The target is a bacterial protein containing a DUF6036 domain, and the binder is a nanobody. The site is a mostly helical surface, with adjoining loops, where leucines lie among charged side chains. All structures and outcomes described here are computed, and none has been measured.

Target sequence: MLSKDYRDILSDLSNSGAEYLLVGAYALASHGLVRATADIDLWVNPTAANAERVAEALAAFGAPADKFSAATFTELDQVLQIGVAPLRIDILTSVSGLQFGAAWARKVIVDLDGLSVPVLCLDDLATNKRATGRPQDIVDLRWLDDSKS

Starting nanobody, numbered sequentially along the chain: QVQLVESGGGSVQAGGSLRLSCVASGDTSRIFLMGWFRQAPGKEREGVAALRPSDGSTYYADSVKGRFTVSLDNAKNTVYLQMNSLKPEDTALYYCAAEDIIRLLLEGGSGFDYWGQGTQVTVSA

Here is the predicted structure of the unmutated complex.
Amino acid sequence: MLSKDYRDILSDLSNSGAEYLLVGAYALASHGLVRATADIDLWVNPTAANAERVAEALAAFGAPADKFSAATFTELDQVLQIGVAPLRIDILTSVSGLQFGAAWARKVIVDLDGLSVPVLCLDDLATNKRATGRPQDIVDLRWLDDSKS
Amino acid sequence: QVQLVESGGGSVQAGGSLRLSCVASGDTSRIFLMGWFRQAPGKEREGVAALRPSDGSTYYADSVKGRFTVSLDNAKNTVYLQMNSLKPEDTALYYCAAEDIIRLLLEGGSGFDYWGQGTQVTVSA
Repeated sequence: MLSKDYRDILSDLSNSGAEYLLVGAYALASHGLVRATADIDLWVNPTAANAERVAEALAAFGAPADKFSAATFTELDQVLQIGVAPLRIDILTSVSGLQFGAAWARKVIVDLDGLSVPVLCLDDLATNKRATGRPQDIVDLRWLDDSKS
Repeated sequence: QVQLVESGGGSVQAGGSLRLSCVASGDTSRIFLMGWFRQAPGKEREGVAALRPSDGSTYYADSVKGRFTVSLDNAKNTVYLQMNSLKPEDTALYYCAAEDIIRLLLEGGSGFDYWGQGTQVTVSA
């Protein structure tokens, strides 16, 4: 089910004590909504303490040491891609529409091949989907009626 | 998969109050947003208020803000719209609607997926 690289990075993050959430298509797959056939997306808590643990996990994983440091994971809106096609790993420091602490409190723990993986809950995945679909302020939500009946 | 049934409409004088109810049944775990829309004769349907059941966040059109309140009774899968200080301009057919979380996640958010039959609200001067 999980590739070796995906199992290894999830194990390494857990072993370092890093706080992360599985997001994106693989999170949808872990909820049973789709087949996982693409990159894995991992949203890390961008605090200084957690950034050290993420860097430790990536070093244990064998990621290229010249491509990151702990400082890499304290900056918001960053994406680090590692691995080779077709199985790439994205490490994200932010997810549109969400704050890590709140999402962490709502997380779902899913068993993926014997690993206990923290996953973004469905509601937060939906919030993220709306945020990336168009700019989301706290705005009047008058939608055009999509009556396709 | 989700059915919505509105009730509570009627006629009232300007300045009065009404409370609409919308009972959801079926696979209610699929609901991301629930809300109220209205359509007056000859006008386009417009959003009035919405609520996210998971965290209770609420959203209001500017025209009703401060006068209308949307709320949820999770135990009854029922969304309410408390309408106070009603104006003749609020006269419309009011619909309950819900957004399907799975359709949002897989197809993008382009509208609400489930609709009730509507309940008439008439506000006389």

At the outset, the nanobody's CDR3 lays Ile101, Ile102, Leu104 and Leu105 against the target around Leu28, Leu33, Leu122 and Ala126, while its Glu99 forms a salt bridge with target Arg130. In CDR2, Arg52 and Ser54 hydrogen-bond to target Thr127 and Asp123, respectively. This design is the current lead until a mutant outranks it, and every substitution is in the nanobody.

The first mutant, S54G+L105Y, ranks far worse and has no reliable pose. Glycine cannot make the serine's hydrogen bond, and tyrosine may be too bulky for the spot where Leu105 meets target Leu28, Leu125 and Ala126. Either could be responsible.

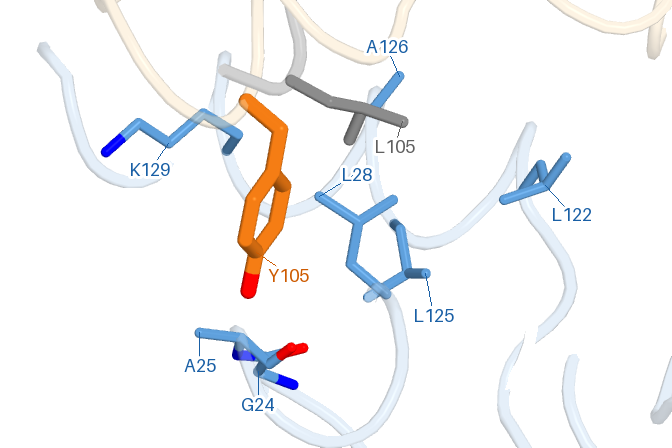
L105Y near target Leu28, Leu125 and Ala126, with the old side chain in gray, the new one in orange and target residues in blue. Throughout, dashed lines are the polar contacts of just the one model drawn; the discussion ignores those that don't recur across predictions.

Y59M, in CDR2, is predicted to be harmless, ranking about level with the current lead. The tyrosine only grazes target Val139, whereas methionine rests on target Leu141 in a shifted pose. The new contact brings no clear gain, and Tyr59 stays.

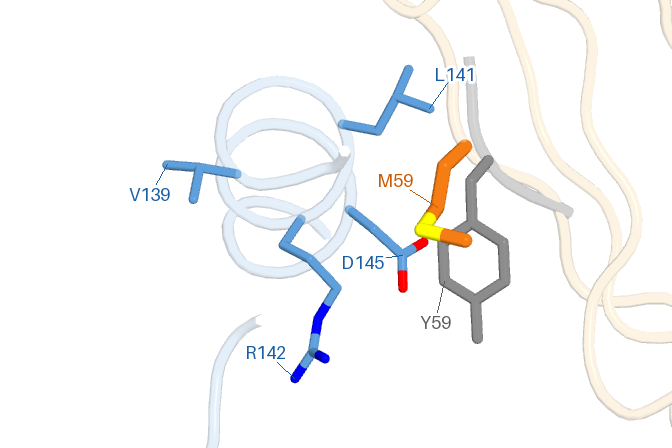
Y59M beside target Val139 and Leu141.

L106N ranks worse. Although CDR3's Leu106 only brushes target Leu33 and Val34, the mutant cannot be placed with confidence. A polar amide probably suits this greasy edge poorly.

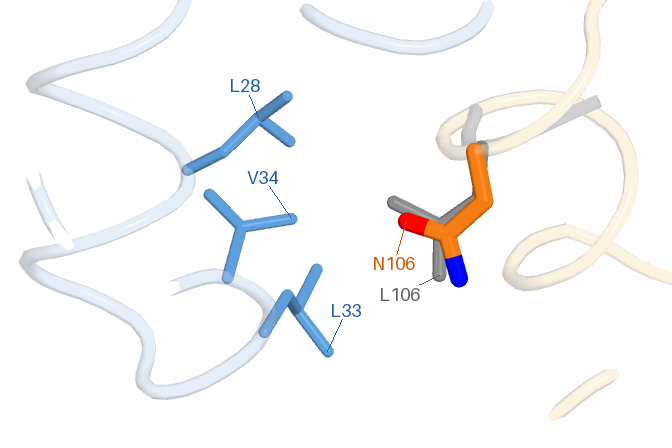
L106N with target Leu28, Leu33 and Val34.

S54R is predicted to be helpful and becomes the current lead. Serine contacts only target Asp123; in a shifted pose, arginine forms salt bridges with target Asp123 and Asp124 and hydrogen-bonds to Thr127. Pairing with two acids seems to outweigh the nearby positive charge of target Arg106.

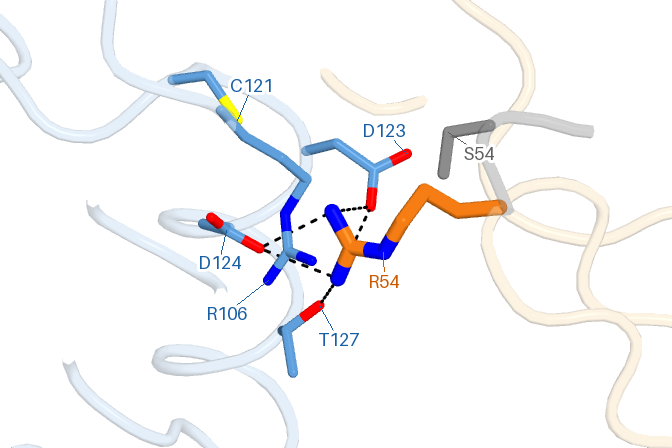
S54R among target Arg106, Asp123, Asp124 and Thr127.

R54S+L104M ranks worse. The restored serine hydrogen-bonds to target Asp123 but gives up both salt bridges. Methionine keeps the leucine's contacts with target Ala126 and Arg130 and adds Lys129 as the pose shifts. Losing the arginine may explain the drop, leaving methionine's own effect unclear.

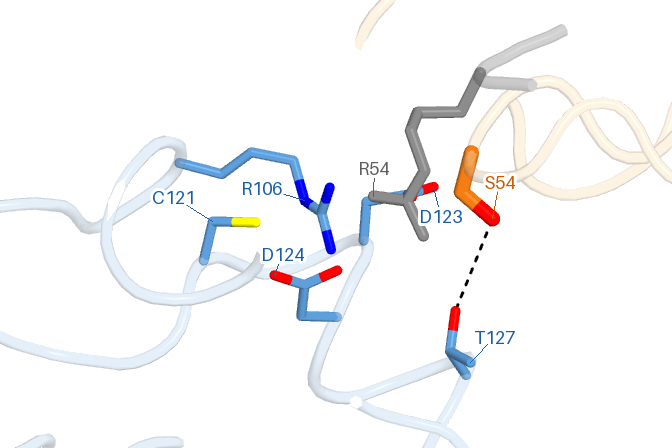
R54S near target Asp123, Asp124 and Thr127.

The CDR3 pair G109A+S110N is predicted to be harmful. Neither position touches the target consistently, before or after, so their contacts do not explain the result. The nanobody adopts a different pose, perhaps because the loop's preferred shape changes.

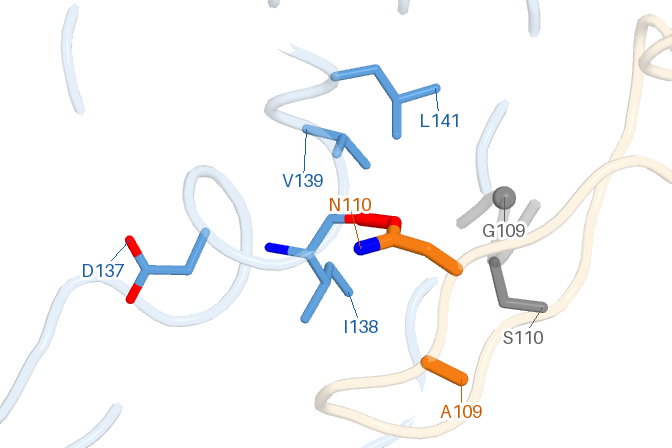
G109A+S110N near target Asp137, Ile138 and Val139, with the old binder overlaid on the new pose.

With I102T+G109N+S110F, the design ranks far worse and lacks a dependable pose. Ile102 lies against target Leu33 in the current lead, and threonine offers less hydrophobic surface. The other two positions have no steady contact to lose, but could still affect the loop.

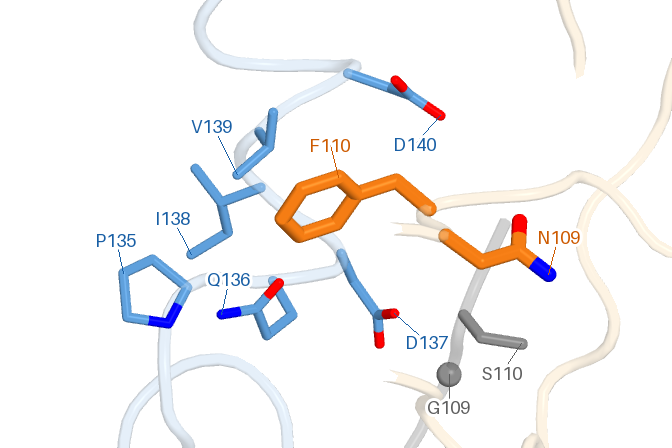
G109N+S110F overlaid on the earlier design's pose, near target Gln136, Asp137 and Val139.

L106Q+G109P+G111R ranks worse and binds in a different modelled pose. Glutamine trades light contact with target Leu33 and Val34 for a hydrogen bond to the backbone of target Asp77. Proline makes no lasting contact, and arginine, replacing a glycine that had none, sits near the like charge of target Arg88. Repulsion and a stiffer loop may both contribute.

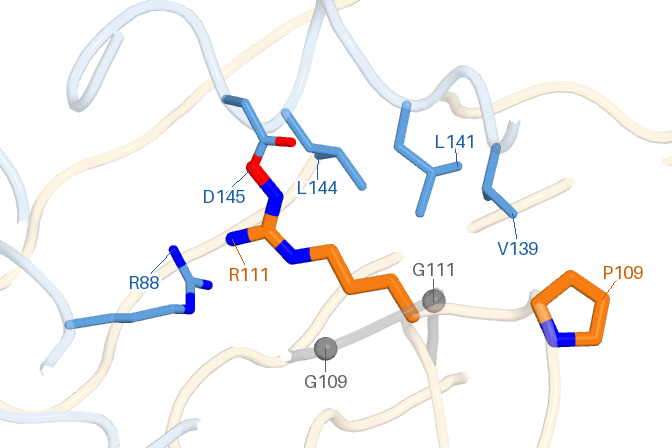
G109P+G111R near target Arg88, Val139 and Leu141, with the old binder overlaid on the new pose.

I101L+L104F ranks far better and takes over as the current lead. Leu101 keeps the isoleucine's contacts with target Leu122 and Asp123 and adds Ala126. Phe104 covers target Ala126 and Arg130, as leucine did, plus Lys129 and Asp137. A flat ring can lie along the hydrocarbon stems of lysine and arginine, which may explain the gain, though the two substitutions share the credit. The nanobody's Leu105 and Leu106 also pick up packing.

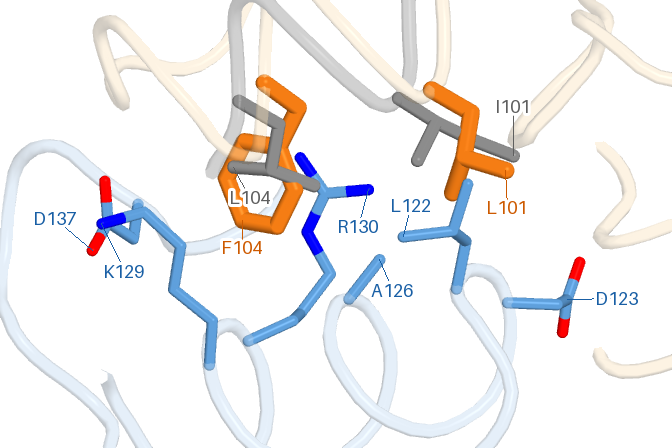
I101L+L104F against target Leu122, Ala126, Lys129 and Arg130.

L33E+A50V+R54S is predicted to be helpful, and all three substitutions are carried forward. In CDR1, a leucine resting on target Val139 becomes a glutamate that forms salt bridges with target Arg130 and Arg142. Position 50 stays peripheral, grazing target Arg142 instead of Leu141. Ser54 loses the arginine's salt bridges and simply touches target Asp123. The pose shifts, bringing the nanobody's Phe112 onto target Arg142. The new charge pairs plausibly outweigh those lost.

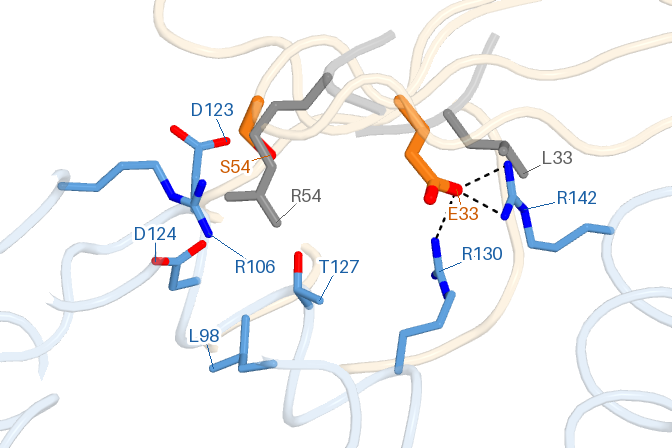
L33E+R54S with target Asp123, Asp124, Arg130 and Arg142.

I31L+L105V+F112Y ranks far worse, with no trustworthy pose. Ile31 has only marginal contact with target Asp123, and tyrosine adds a hydroxyl to the ring lying on target Arg142. Leu105 has the most to lose, since it now meets target Leu28, Leu122, Leu125 and Ala126, which a shorter valine may not reach.

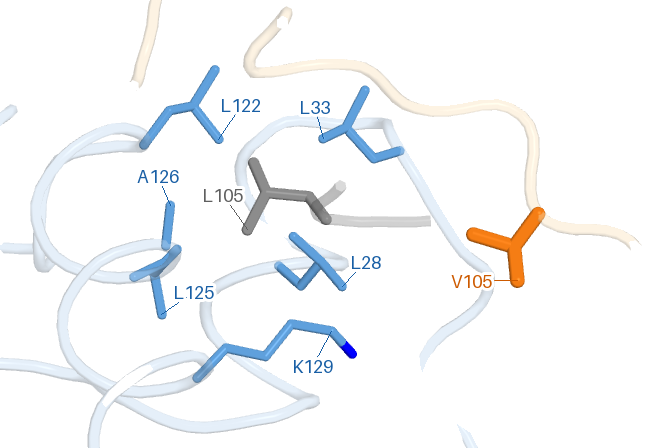
L105V overlaid on the earlier design's pose, among target Leu28, Leu122, Leu125 and Ala126.

S54H+G108Y is predicted to be very harmful. Histidine adds hydrogen bonds to target Arg106 and Asp124, while tyrosine loses the glycine's faint contact with target Lys129, and the pose shifts. These contacts do not account for so large a drop; replacing a flexible CDR3 glycine might.

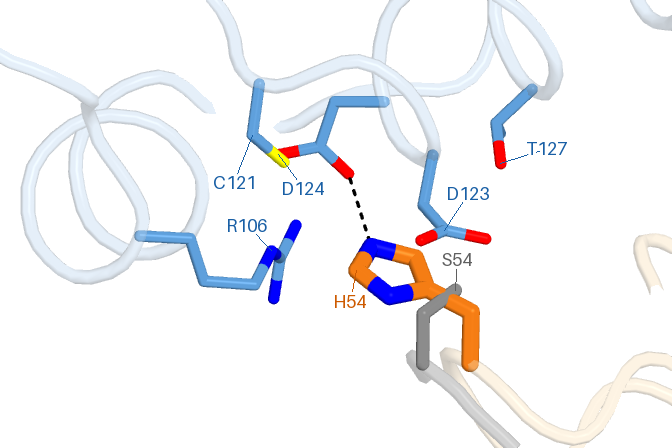
S54H near target Arg106, Asp123 and Asp124.

F32L+L106F also ranks far worse. In CDR1, Phe32 spans target Ala126 and Thr127, but leucine reaches only Ala126. Phe106 extends the leucine's contact with target Leu33 to Leu28 and Val34, yet the pose shifts and the nanobody's Phe112 leaves target Arg142. More packing at one position need not improve the whole interface.

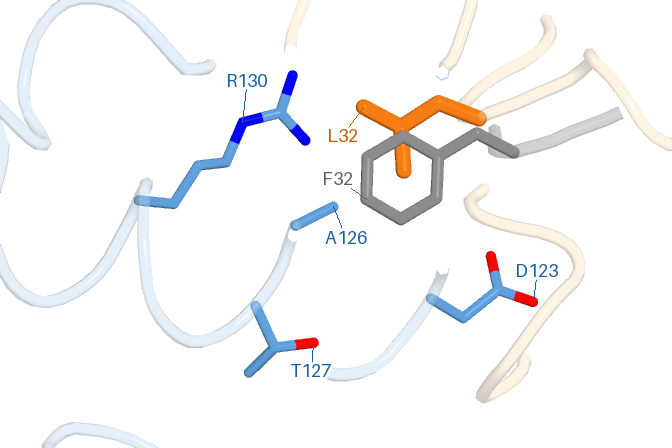
F32L beside target Ala126, Thr127 and Arg130.

For F32S+Y59K+F104Y, the predicted harm is large. Serine gives up the ring's packing on target Ala126 and Thr127 and merely skims Arg130. Lys59 forms a salt bridge with target Asp140 and touches Trp143, where tyrosine had no steady partner, and Tyr104 keeps the phenylalanine's contacts. The pose shifts, and the missing Phe32 ring is a plausible cause, though it is not tested alone.

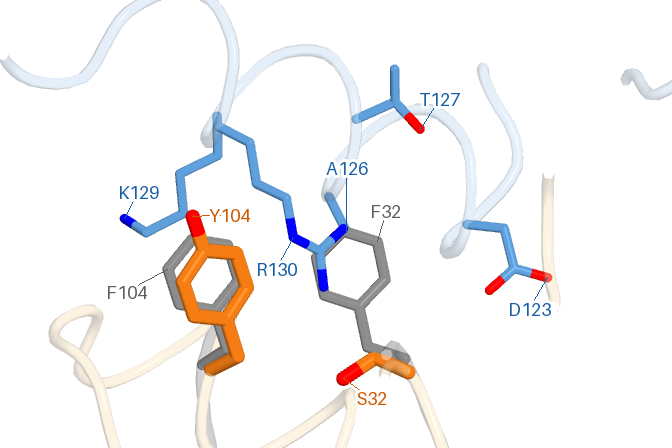
F32S+F104Y with target Ala126, Thr127, Lys129 and Arg130.

I31L+L105Y ranks far worse and yields no reliable pose. Position 31 starts with little contact, so crowding by tyrosine among target Leu28, Leu122 and Leu125 is the more obvious explanation, although Leu31 cannot be ruled out.

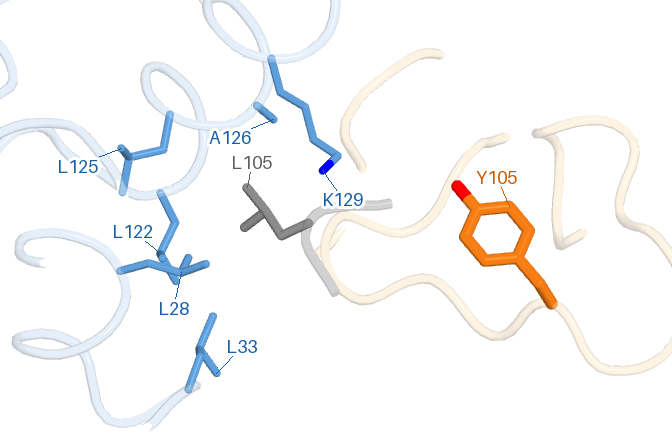
L105Y overlaid on the earlier design's pose, among target Leu28, Leu122 and Leu125.

E33A on its own is predicted to be very harmful. Both salt bridges, to target Arg130 and Arg142, disappear, and alanine finds no steady partner. The pose shifts, and new backbone hydrogen bonds between CDR3 and target Gln136 and Asp137 do not compensate. This single substitution is the clearest evidence that the glutamate matters.

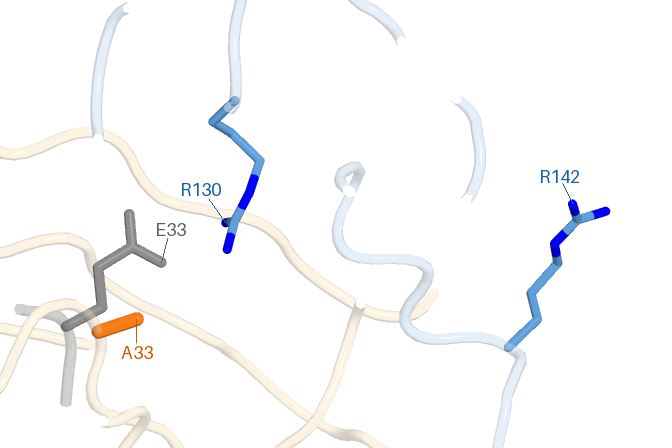
E33A next to target Arg130 and Arg142.

I102V+F104L ranks far worse, although both side chains remain hydrophobic. Valine still touches target Leu33, as isoleucine did. Leu104 keeps target Ala126 and Lys129 but loses Arg130, and the nanobody's Leu105 loses target Leu122. Two smaller side chains probably leave this face underpacked.

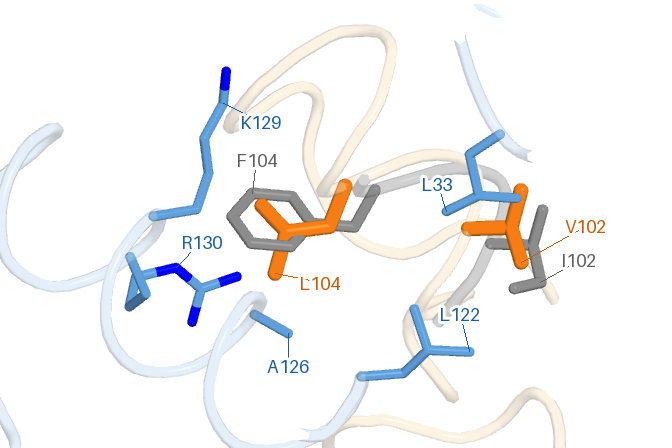
I102V+F104L against target Leu33, Ala126, Lys129 and Arg130.

S54Y+D55E+L105I is predicted to be strongly harmful. Tyr54 adds hydrogen bonds to target Arg106 and Asp124, and Glu55 forms a salt bridge with target Arg130, where aspartate only grazed Thr127. In the shifted pose, Ile105 gains a backbone hydrogen bond to target Lys129 but loses Leu125. The added polar contacts may not make up for a poorer hydrophobic fit.

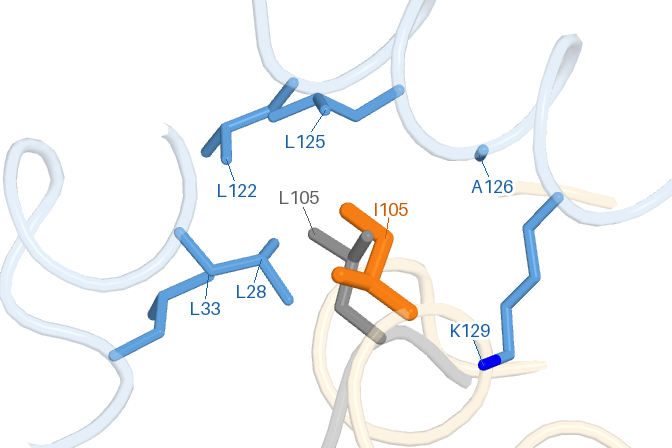
L105I among target Leu28, Leu122, Leu125 and Lys129.

The best design overall carries L33E+A50V+I101L+L104F, with position 54 back at its original serine. It ranks far better than the start, and its interface is predicted with confidence.

Final nanobody: QVQLVESGGGSVQAGGSLRLSCVASGDTSRIFEMGWFRQAPGKEREGVAVLRPSDGSTYYADSVKGRFTVSLDNAKNTVYLQMNSLKPEDTALYYCAAEDLIRFLLEGGSGFDYWGQGTQVTVSA

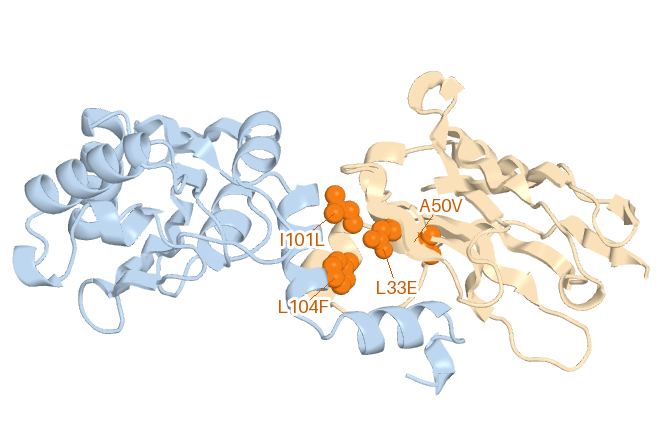
The whole final complex, with the target in pale blue, the binder in pale orange and side chains that differ from the start as orange spheres.

Against this target, the predictions favor a closely fitted hydrophobic CDR3 flanked by acids. On the nanobody, that means Leu101 on target Leu122, Ile102 and Leu106 on target Leu33, and Phe104 across target Ala126, Lys129 and Arg130. Leu105 sits among the target's leucines, and every mutant replacing it ranks far worse, though always with other substitutions present. The nanobody's Glu33 pairs with target Arg130 and Arg142, and its Glu99 also engages Arg130. Its rings at 32, 37 and 112 cover target Thr127, Trp143 and Arg142, respectively. Arginine at position 54 helps the starting design, but the best design does without it.

The predictions argue against removing the acid at 33, putting a polar residue at 106 or shrinking the packed side chains. They also discourage altering the glycine-rich stretch of CDR3, even where it makes little contact. Extra hydrogen bonds or salt bridges tend not to pay when existing packing is lost along with them.